Client: I'm looking at a minibinder against a DjlA N-terminal domain-containing protein, a co-chaperone from Myxococcota. These are the two starting chains.
Target sequence: MPHPQAMSMLRILAGLSWSDGVLAESERANLERLIGATALDDDERARASAWLSEAVVFDEKLVADLSENQRLATYQAAVRLAIGDLDLAEAERAFLEELRQALDIDADTAREIADGVSRPTG
Starting binder: MTLDEFIEKGREDLKDDPELLSEFESYLERAEDEGPIQAALDAFIIVAASGGVSDEFIDDYNEFIRDNQ

Modelled complex:
């Protein structure tokens, strides 16, 4: 069954992973896990799998189809993926700010999300 | 698999990361508003993005989605 929102969310996360033009092995493994875990049909999975080998650029049109909850979940996933790199590149910081604005997430909410992800216990 | 069963699978998989478990559960609580498929997608994607999800839990998620579509 197609999940257009899932494809939009996955492509946004792929764009974050490719934000400096390089896909690190840990990021590739994470994207591969995300794609395999999402209940996509065969055509969707094939399209998403191409993102593991081809640079992906953020397209702000992707956010238009996302609900408010999906916007929050996408941003939260992006922050978790970026922090998990240990070496947060300037490109990733810029991507997250562009994404926050495109998703219409206010700065206080974005800070709460980032604080929740960064805290060692909670 | 029922929604309650999926939640219990998530609790077991995420038991060592209470912050992530709390976020997982928070999105699943929205199932009444969005439906269980969409809530599960939202909850699962942030957990999977963390890189801490086991292959077994990925299989559980796919089974849940398949059973509830």
How does the binder sit?

Consultant: Helices 2, 3 and 4 face the target. On helix 2, Tyr27 packs on target Leu72 and Ala73 and hydrogen-bonds to target Gln76, while Glu23 pairs with target Arg80. On helix 3, Leu41 and Ile45 cover target Met9, and Ile46 covers Ala73 and Ala77. Helix 4 rests Ile58 on target Ala37. The structures are computed, and so is every verdict on whether a substitution strengthens, weakens or preserves binding; none of it is measured. Each trial is compared with the parent, meaning the best design so far.

Client: First trial: Leu3→Glu/Leu20→Tyr/Gln38→Tyr/Ile46→Ser. What is being replaced?

Consultant: Leu3, on helix 1, has no steady target contact. On helix 2, Leu20 packs on target Arg80. On helix 3, Gln38 hydrogen-bonds to target Gln70, and Ile46 lies against target Ala73, Gln76 and Ala77. Predicted binding is far weaker, so the parent stays. The model can't place this variant reliably, which leaves no new contacts to read. Serine's small, polar side chain probably suits the nonpolar patch at 46 poorly, but four substitutions arrive together and none can be singled out.

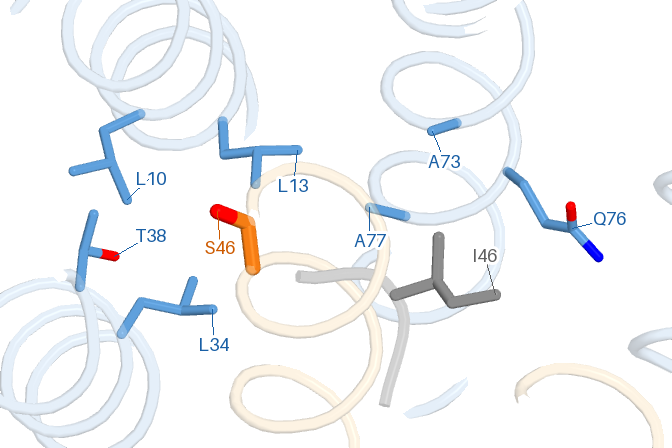
Ile46→Ser on the parent's pose, with the old side chain gray, the new one orange and target residues blue, including Ala73, Gln76 and Ala77. Each close-up shows one of several predicted models, with close polar atoms joined by dashes; some don't hold up in repeat predictions, and the text doesn't count them.

Client: Next, Leu41→Ile/Ile46→Met, both on helix 3?

Consultant: Leu41 packs on target Ala6 and Met9, and Ile46 on the same three residues as before. This pair is predicted to bind much worse, and the parent is kept. Again there is no trustworthy placement. Both newcomers are nonpolar, so lost greasiness is no explanation; side-chain shape may matter, but the contacts can't show it.

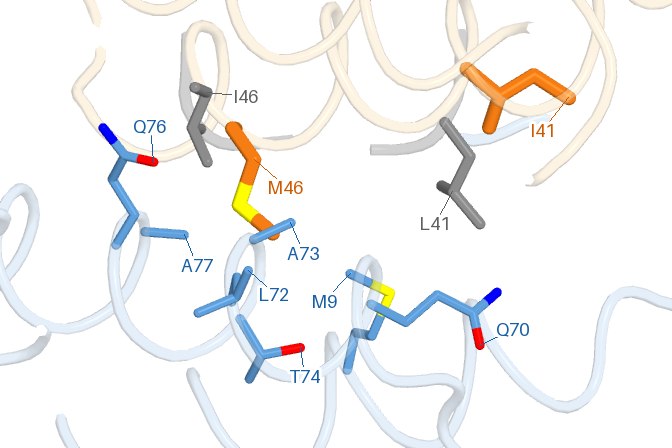
Leu41→Ile and Ile46→Met on the parent's pose, near target Met9, Ala73, Gln76 and Ala77.

Client: What about Glu19→Phe/Asp42→Ala?

Consultant: Glu19, on helix 2, only grazes target Gly116, Ser118 and Arg119. Asp42, on helix 3, packs on target Gln70 and Ala73. Computed binding goes up, and this variant becomes the parent. Phe19 now packs on target Gly116, and Ala42 keeps Gln70. Nearby, Ile45 gains target Ala73 and Ala77, and Ala49 gains Leu81, while Leu20 and Glu23 lose their hold on Arg80. Added nonpolar contact is a likely reason, though the two substitutions aren't separated.

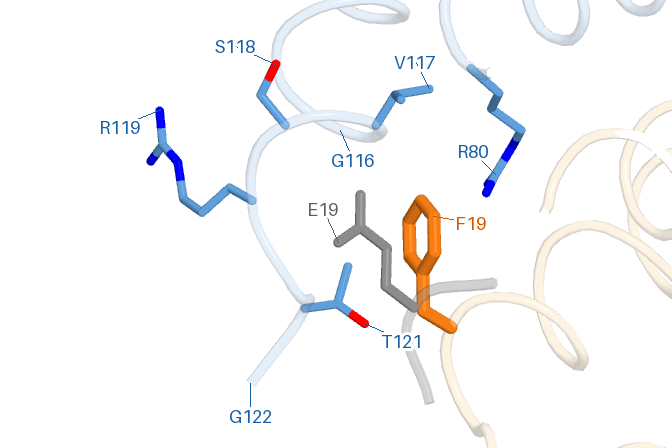
Glu19→Phe beside target Arg80, Gly116 and Arg119.

Client: Then Leu41→Val/Ala48→Val, again on helix 3.

Consultant: In the parent, Leu41 packs on target Gln5, Ala6 and Met9, and Ala48 just brushes Arg33 and Leu34. Predicted binding is weaker, and the parent stands. Val41 reaches only Ala6. Val48 packs on target Leu34 and Ala37, and its backbone hydrogen-bonds to Arg33. Valine is shorter than leucine, which may explain the thinner contact at 41.

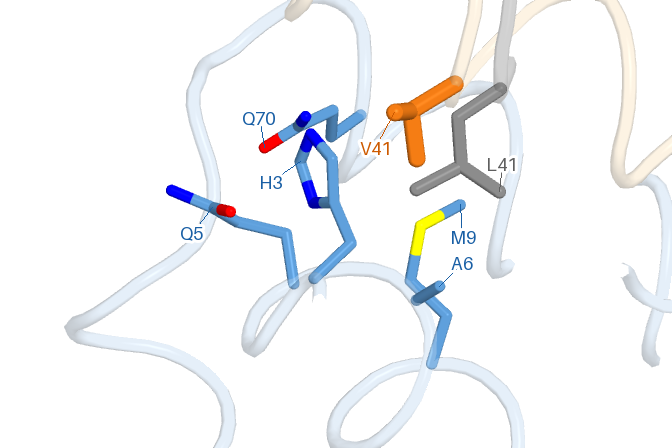
Leu41→Val beside target Gln5, Ala6 and Met9.

Client: Now a broad one: Glu34→Leu/Gln38→Tyr/Ile58→Trp/Gln69→Leu.

Consultant: Glu34, on helix 2, hydrogen-bonds to target Ser67 and Asn69. Gln38 packs on Gln70, Ile58 on Ala37, and Gln69, in the C-terminal tail, packs on Met1 and hydrogen-bonds to His3. The prediction is a large loss, so the parent remains. The variant has no dependable pose. Leucine's side chain can't hydrogen-bond as Glu34's does, a plausible part of the cost, but only a part.

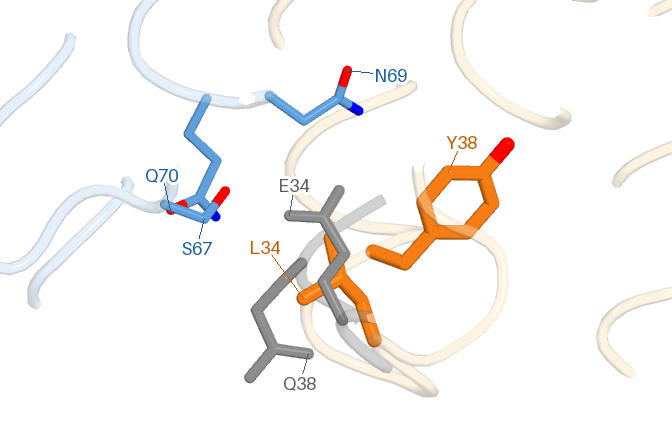
Glu34→Leu and Gln38→Tyr on the parent's pose, near target Ser67, Asn69 and Gln70.

Client: And a smaller set, Gln38→Arg/Gln69→Leu?

Consultant: The old contacts are those just described: Gln38 on target Gln70, Gln69 on Met1 and His3. Computed binding drops sharply, and the parent is unchanged. The model offers no settled placement here either. Arginine is longer than glutamine and charged, which may not suit position 38, but Gln69→Leu could equally be responsible.

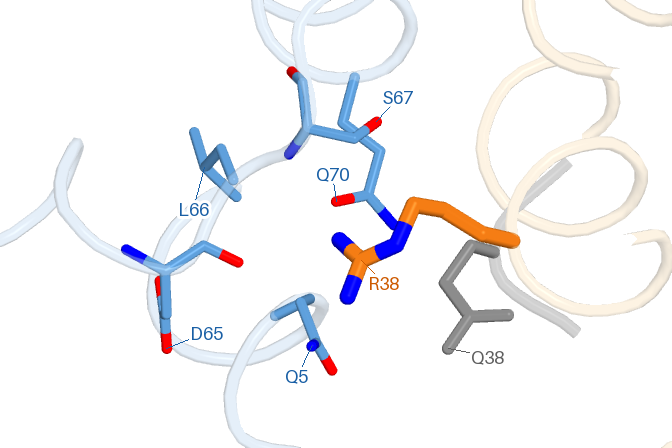
Gln38→Arg on the parent's pose, near target Asp65, Ser67 and Gln70.

Client: How does Ala42→Tyr/Ile46→Ser/Ile65→Val do?

Consultant: Ala42 packs on target Gln70, Ile46 on Ala73 and Gln76, and Ile65, on helix 4, on Ala39. This trial is predicted to bind far worse, and the parent holds. No reliable contacts can be read. Tyrosine is much bulkier than alanine and may not fit at 42, though Ser46 is an equally good suspect.

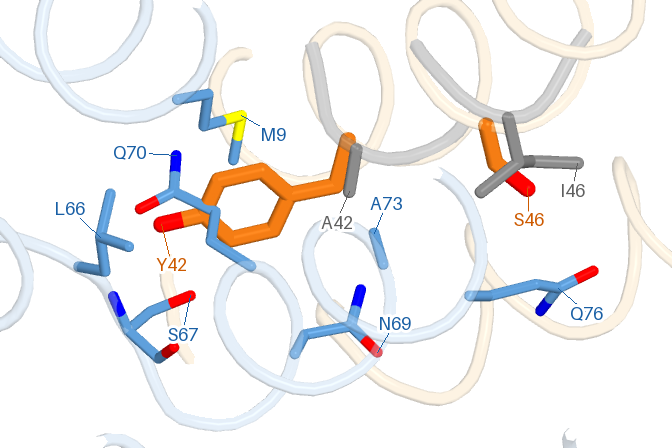
Ala42→Tyr and Ile46→Ser on the parent's pose, near target Gln70, Ala73 and Gln76.

Client: On helix 2, Leu20→Lys/Tyr27→Trp?

Consultant: Leu20 hardly meets target Arg80. Tyr27 packs on target Asn69, Leu72 and Ala73, and its side chain hydrogen-bonds to Gln76 and to the backbone of Leu72 and Ala73. Predicted binding is weaker, so the parent carries on. Lys20 finds no steady contact. Trp27 covers the same patch plus Gln76, but without those hydrogen bonds, which is the likeliest cost.

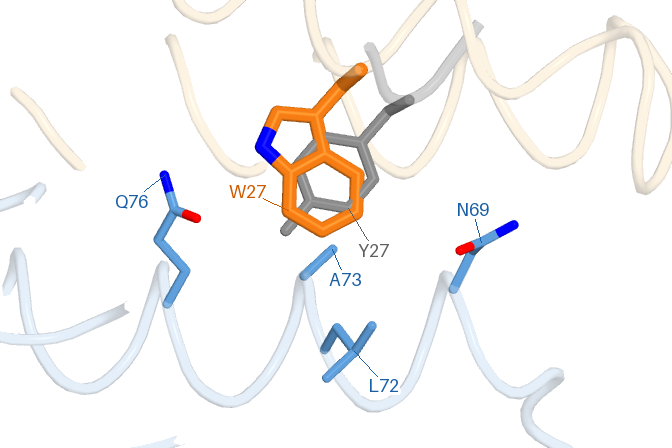
Tyr27→Trp beside target Asn69, Leu72, Ala73 and Gln76.

Client: Next, Leu20→Gly/Glu34→Leu/Phe44→Ala/Ala49→Lys.

Consultant: Leu20 and Glu34 are as described. On helix 3, Phe44 packs on target Ala37, and Ala49 on Ala77 and Leu81. Computed binding goes down by a wide margin, and the parent stays. The pose can't be trusted. A charged lysine probably sits badly against nonpolar Ala77 and Leu81, but the four changes can't be disentangled.

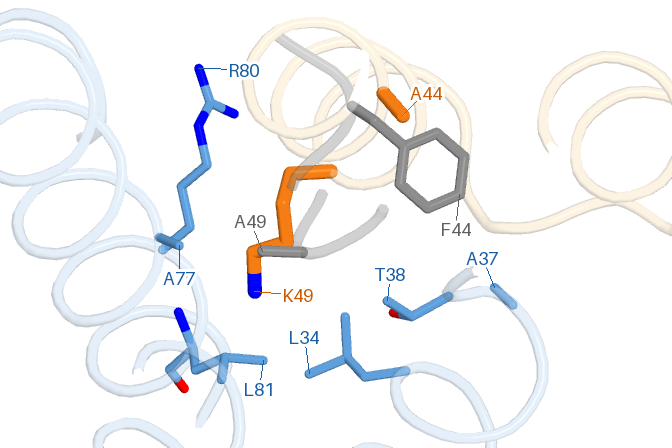
Phe44→Ala and Ala49→Lys on the parent's pose, near target Ala37, Ala77 and Leu81.

Client: And Glu34→Asn/Ile46→Thr/Ala48→Ile?

Consultant: Glu34 holds target Ser67 and Asn69, Ile46 covers Ala73 and Gln76, and Ala48 skims Arg33 and Leu34. The trial is predicted to bind worse, leaving the parent in place. Asn34 still packs on Asn69 but loses both hydrogen bonds, perhaps because it is shorter than glutamate. Thr46 hydrogen-bonds to the backbone of Ala73 and packs on Gln76; Ile48 packs on Leu34. Ile45 loses target Leu13 and Ala73. The separate effects can't be told apart.

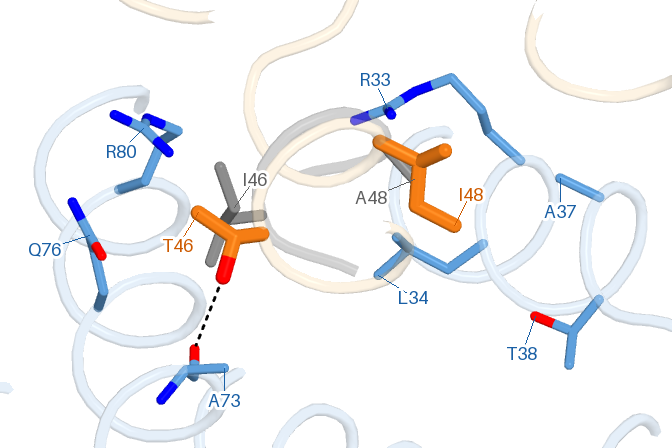
Ile46→Thr and Ala48→Ile beside target Leu34, Ala73 and Gln76.

Client: What of Phe19→Gly/Ile46→Val?

Consultant: Phe19 packs on target Gly116, and Ile46 on Ala73 and Gln76. Predicted binding is stronger, and this is the new parent. Gly19 touches nothing steadily. Val46 keeps both of isoleucine's contacts, as a slightly smaller nonpolar side chain plausibly can. Glu23 regains its salt bridge to target Arg80, while Ile45 loses Ala73 and Ala77. The contacts don't fully explain the gain.

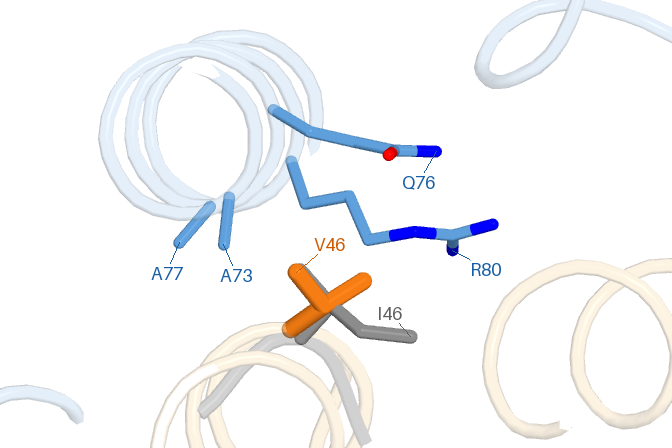
Ile46→Val beside target Ala73, Gln76 and Arg80.

Client: Now Glu23→Ala/Tyr27→His/Leu41→Tyr/Ile65→Val.

Consultant: Glu23 hydrogen-bonds to target Gln76 and pairs with Arg80. Tyr27 and Leu41 hold their usual patches, and Ile65 packs on Ala39. Computed binding goes down, and the parent is retained. Ala23 barely meets Gln76 and Arg80, since its side chain can form neither a hydrogen bond nor a salt bridge, a likely share of the loss. His27 hydrogen-bonds to target Asn69 and Gln76, Tyr41 adds His3 and Thr38, and Val65 keeps Ala39.

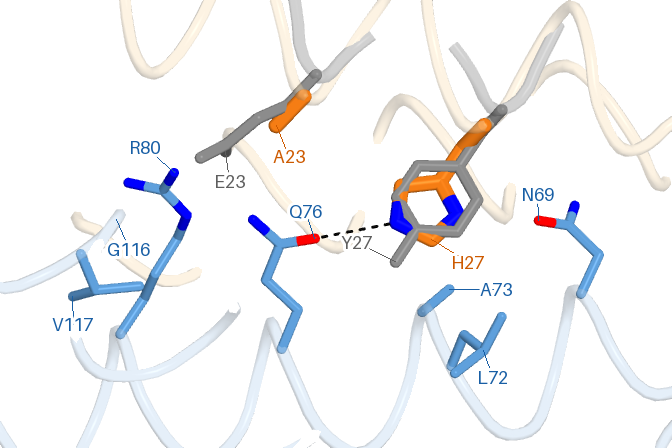
Glu23→Ala and Tyr27→His beside target Asn69, Leu72, Gln76 and Arg80.

Client: And Gly19→Phe/Ala31→Gly/Asn62→Lys/Gln69→Asn?

Consultant: Gly19 and Ala31, both on helix 2, make no steady contact. Asn62, on helix 4, hydrogen-bonds to the backbone of target Ala37 and packs on Ala39. Gln69 touches Met1 and His3. The set is predicted to bind better and becomes the parent. Phe19 packs on target Arg119. Lys62 hydrogen-bonds to the backbone of Gly36 and packs on Ala37 and Ala39, despite lying near like-charged Arg45. Asn69 keeps Met1 but loses His3. The longer reach of Phe19 and Lys62 may help, but credit can't be divided.

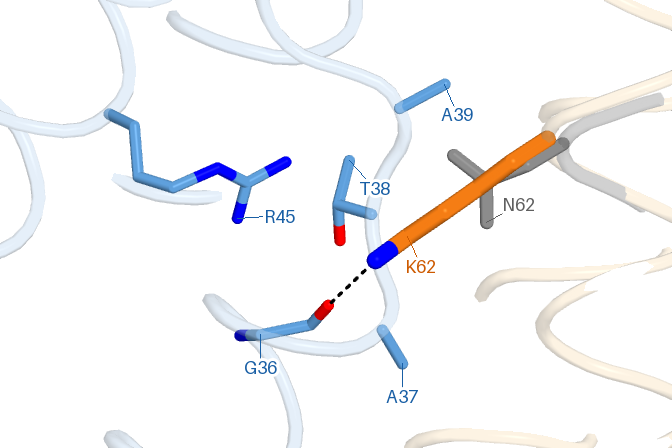
Asn62→Lys beside target Gly36, Ala37, Ala39 and Arg45.

Client: Then Arg30→Met/Tyr61→Gln?

Consultant: Both old residues are marginal: Arg30, on helix 2, grazes target Asn69 and Leu72, and Tyr61, on helix 4, grazes Ala37 and Ala39. Predicted binding is nonetheless weaker, and the parent stays. The backbone of Met30 hydrogen-bonds to Asn69, and Gln61 remains peripheral. Glu34 gains hydrogen bonds, while Tyr27 stops packing on Gln76 and Leu41 loses Gln5. These mixed shifts don't settle the cause.

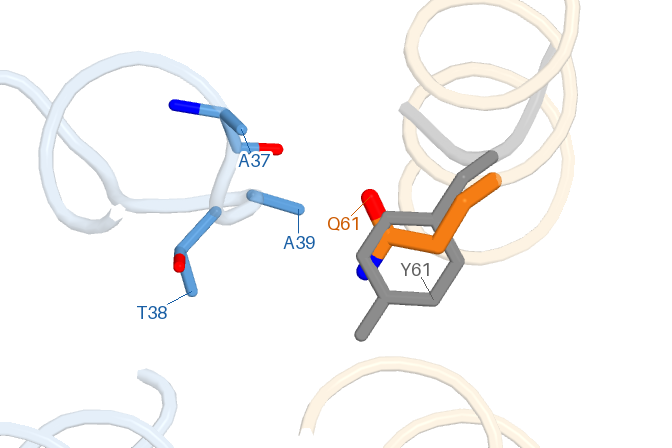
Tyr61→Gln beside target Ala37, Thr38 and Ala39.

Client: Position 30 again, with Arg30→Tyr/Lys62→Leu?

Consultant: Arg30 is still marginal, while Lys62 holds the backbone of target Gly36 and packs on Ala37 and Ala39. Computed binding falls heavily, so the parent is kept. Tyr30 packs on Asn69, but Leu62 keeps only Ala39. Leucine can't replace lysine's hydrogen bond, a reasonable partial explanation, with Tyr30's effect unresolved.

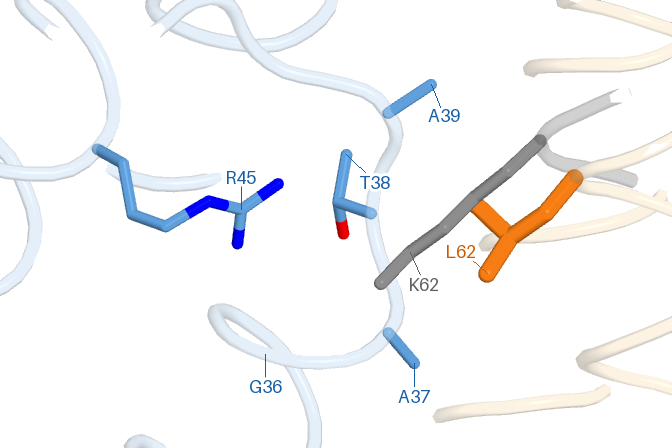
Lys62→Leu beside target Gly36, Ala37, Ala39 and Arg45.

Client: What about Ala42→Met/Ile58→Tyr?

Consultant: Ala42 packs on target Gln70 and Ile58 on Ala37. The pair is predicted to bind much worse, and the parent survives. Yet contacts grow: Met42 packs on Asn69, Gln70 and Ala73, and Tyr58 on Arg33, Leu34 and Ala37. Glu34 loses its hydrogen bond to the backbone of Asn69. The extra bulk may disturb the fit, at either position.

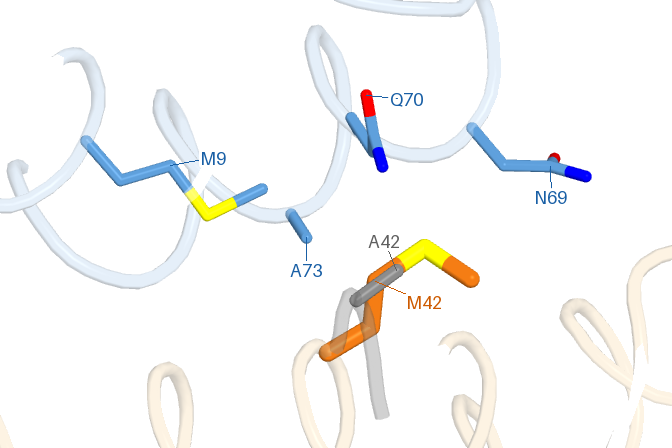
Ala42→Met beside target Asn69, Gln70 and Ala73.

Client: And Ala42→Ile/Tyr61→Thr?

Consultant: Ala42 rests on target Gln70, and Tyr61 only skims Ala37 and Ala39. Predicted binding is far weaker; the parent is unchanged. Ile42 packs on Met9 and Gln70, Thr61 touches nothing steadily, and the whole binder shifts. Tyr27 loses hydrogen bonds to Asn69 and to the backbone of Leu72. Bulk at 42 may contribute to the shift, though Thr61 isn't excluded.

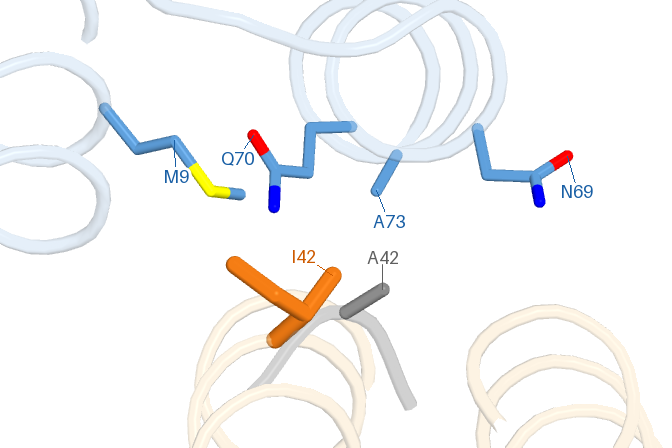
Ala42→Ile beside target Met9, Asn69, Gln70 and Ala73.

Client: Next, Asp17→Leu/Ile37→Val/Gly52→Lys.

Consultant: None of the three has a steady target contact: Asp17 and Gly52 sit in loops, Ile37 on helix 3. Computed binding goes up, and the variant replaces the parent. Lys52 hydrogen-bonds to target Thr121, Leu17 just grazes Thr121 and Gly122, and Val37 still touches nothing. Glu23 again pairs with Arg80, and Ala49 packs on it. Lysine's added polar contact is a plausible contributor, not a proven one.

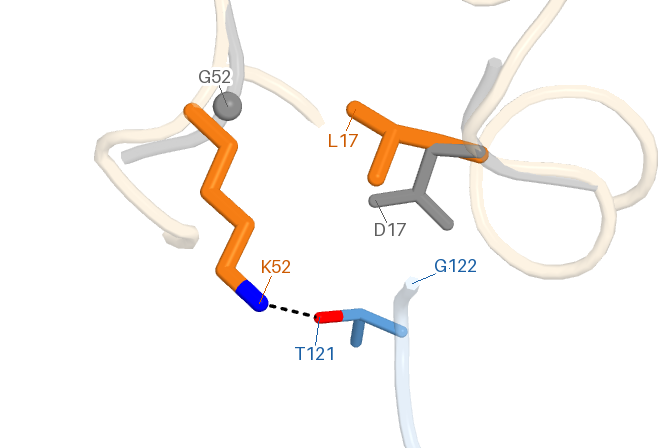
Gly52→Lys and Asp17→Leu beside target Thr121 and Gly122.

Client: Where does that leave the design?

Consultant: That was the last trial, and its variant is the overall best, with predicted binding far stronger than the starting design's.
Final binder: MTLDEFIEKGREDLKDLPFLLSEFESYLERGEDEGPVQAALAAFIVVAASGKVSDEFIDDYKEFIRDNN

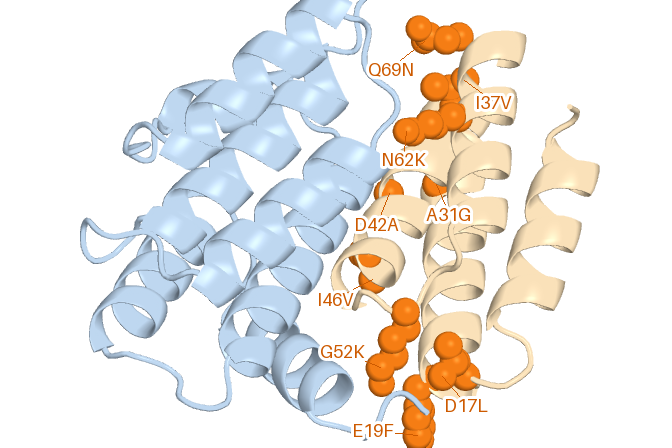
The whole final complex, with the target pale blue, the binder pale orange and the side chains that differ from the start shown as orange spheres.

Client: So what does this target want from a binder?

Consultant: The predictions favor a nonpolar helix 3. Leu41 covers target Gln5, Ala6 and Met9, and isoleucine, valine and tyrosine there all come in losing sets. Ile45, never substituted, covers Met9, Leu13 and Leu34. Position 46 favors valine, or isoleucine before it, against Ala73 and Gln76; sets with serine, methionine or threonine lose. Position 42 favors small alanine, since tyrosine, methionine and isoleucine all appear in large losses. Keep Ala49 small and uncharged beside Ala77 and Leu81, and Phe44 and Ile58 on Ala37.

Helix 2 supplies the polar grip: Tyr27 for Leu72, Ala73 and Gln76, Glu34 for Ser67 and Asn69, and Glu23 for Gln76 and Arg80, though that last salt bridge comes and goes even among improved designs. At the edges, lysines at 52 and 62 look useful for reaching Thr121 and the backbone of Gly36. Position 19 is less clear, because both phenylalanine and glycine appear in improved sets. Avoid tyrosine or arginine at 38, and treat 30 and 61 cautiously despite their faint contacts. Nearly all these lessons come from combined substitutions, so they are leanings to test one at a time.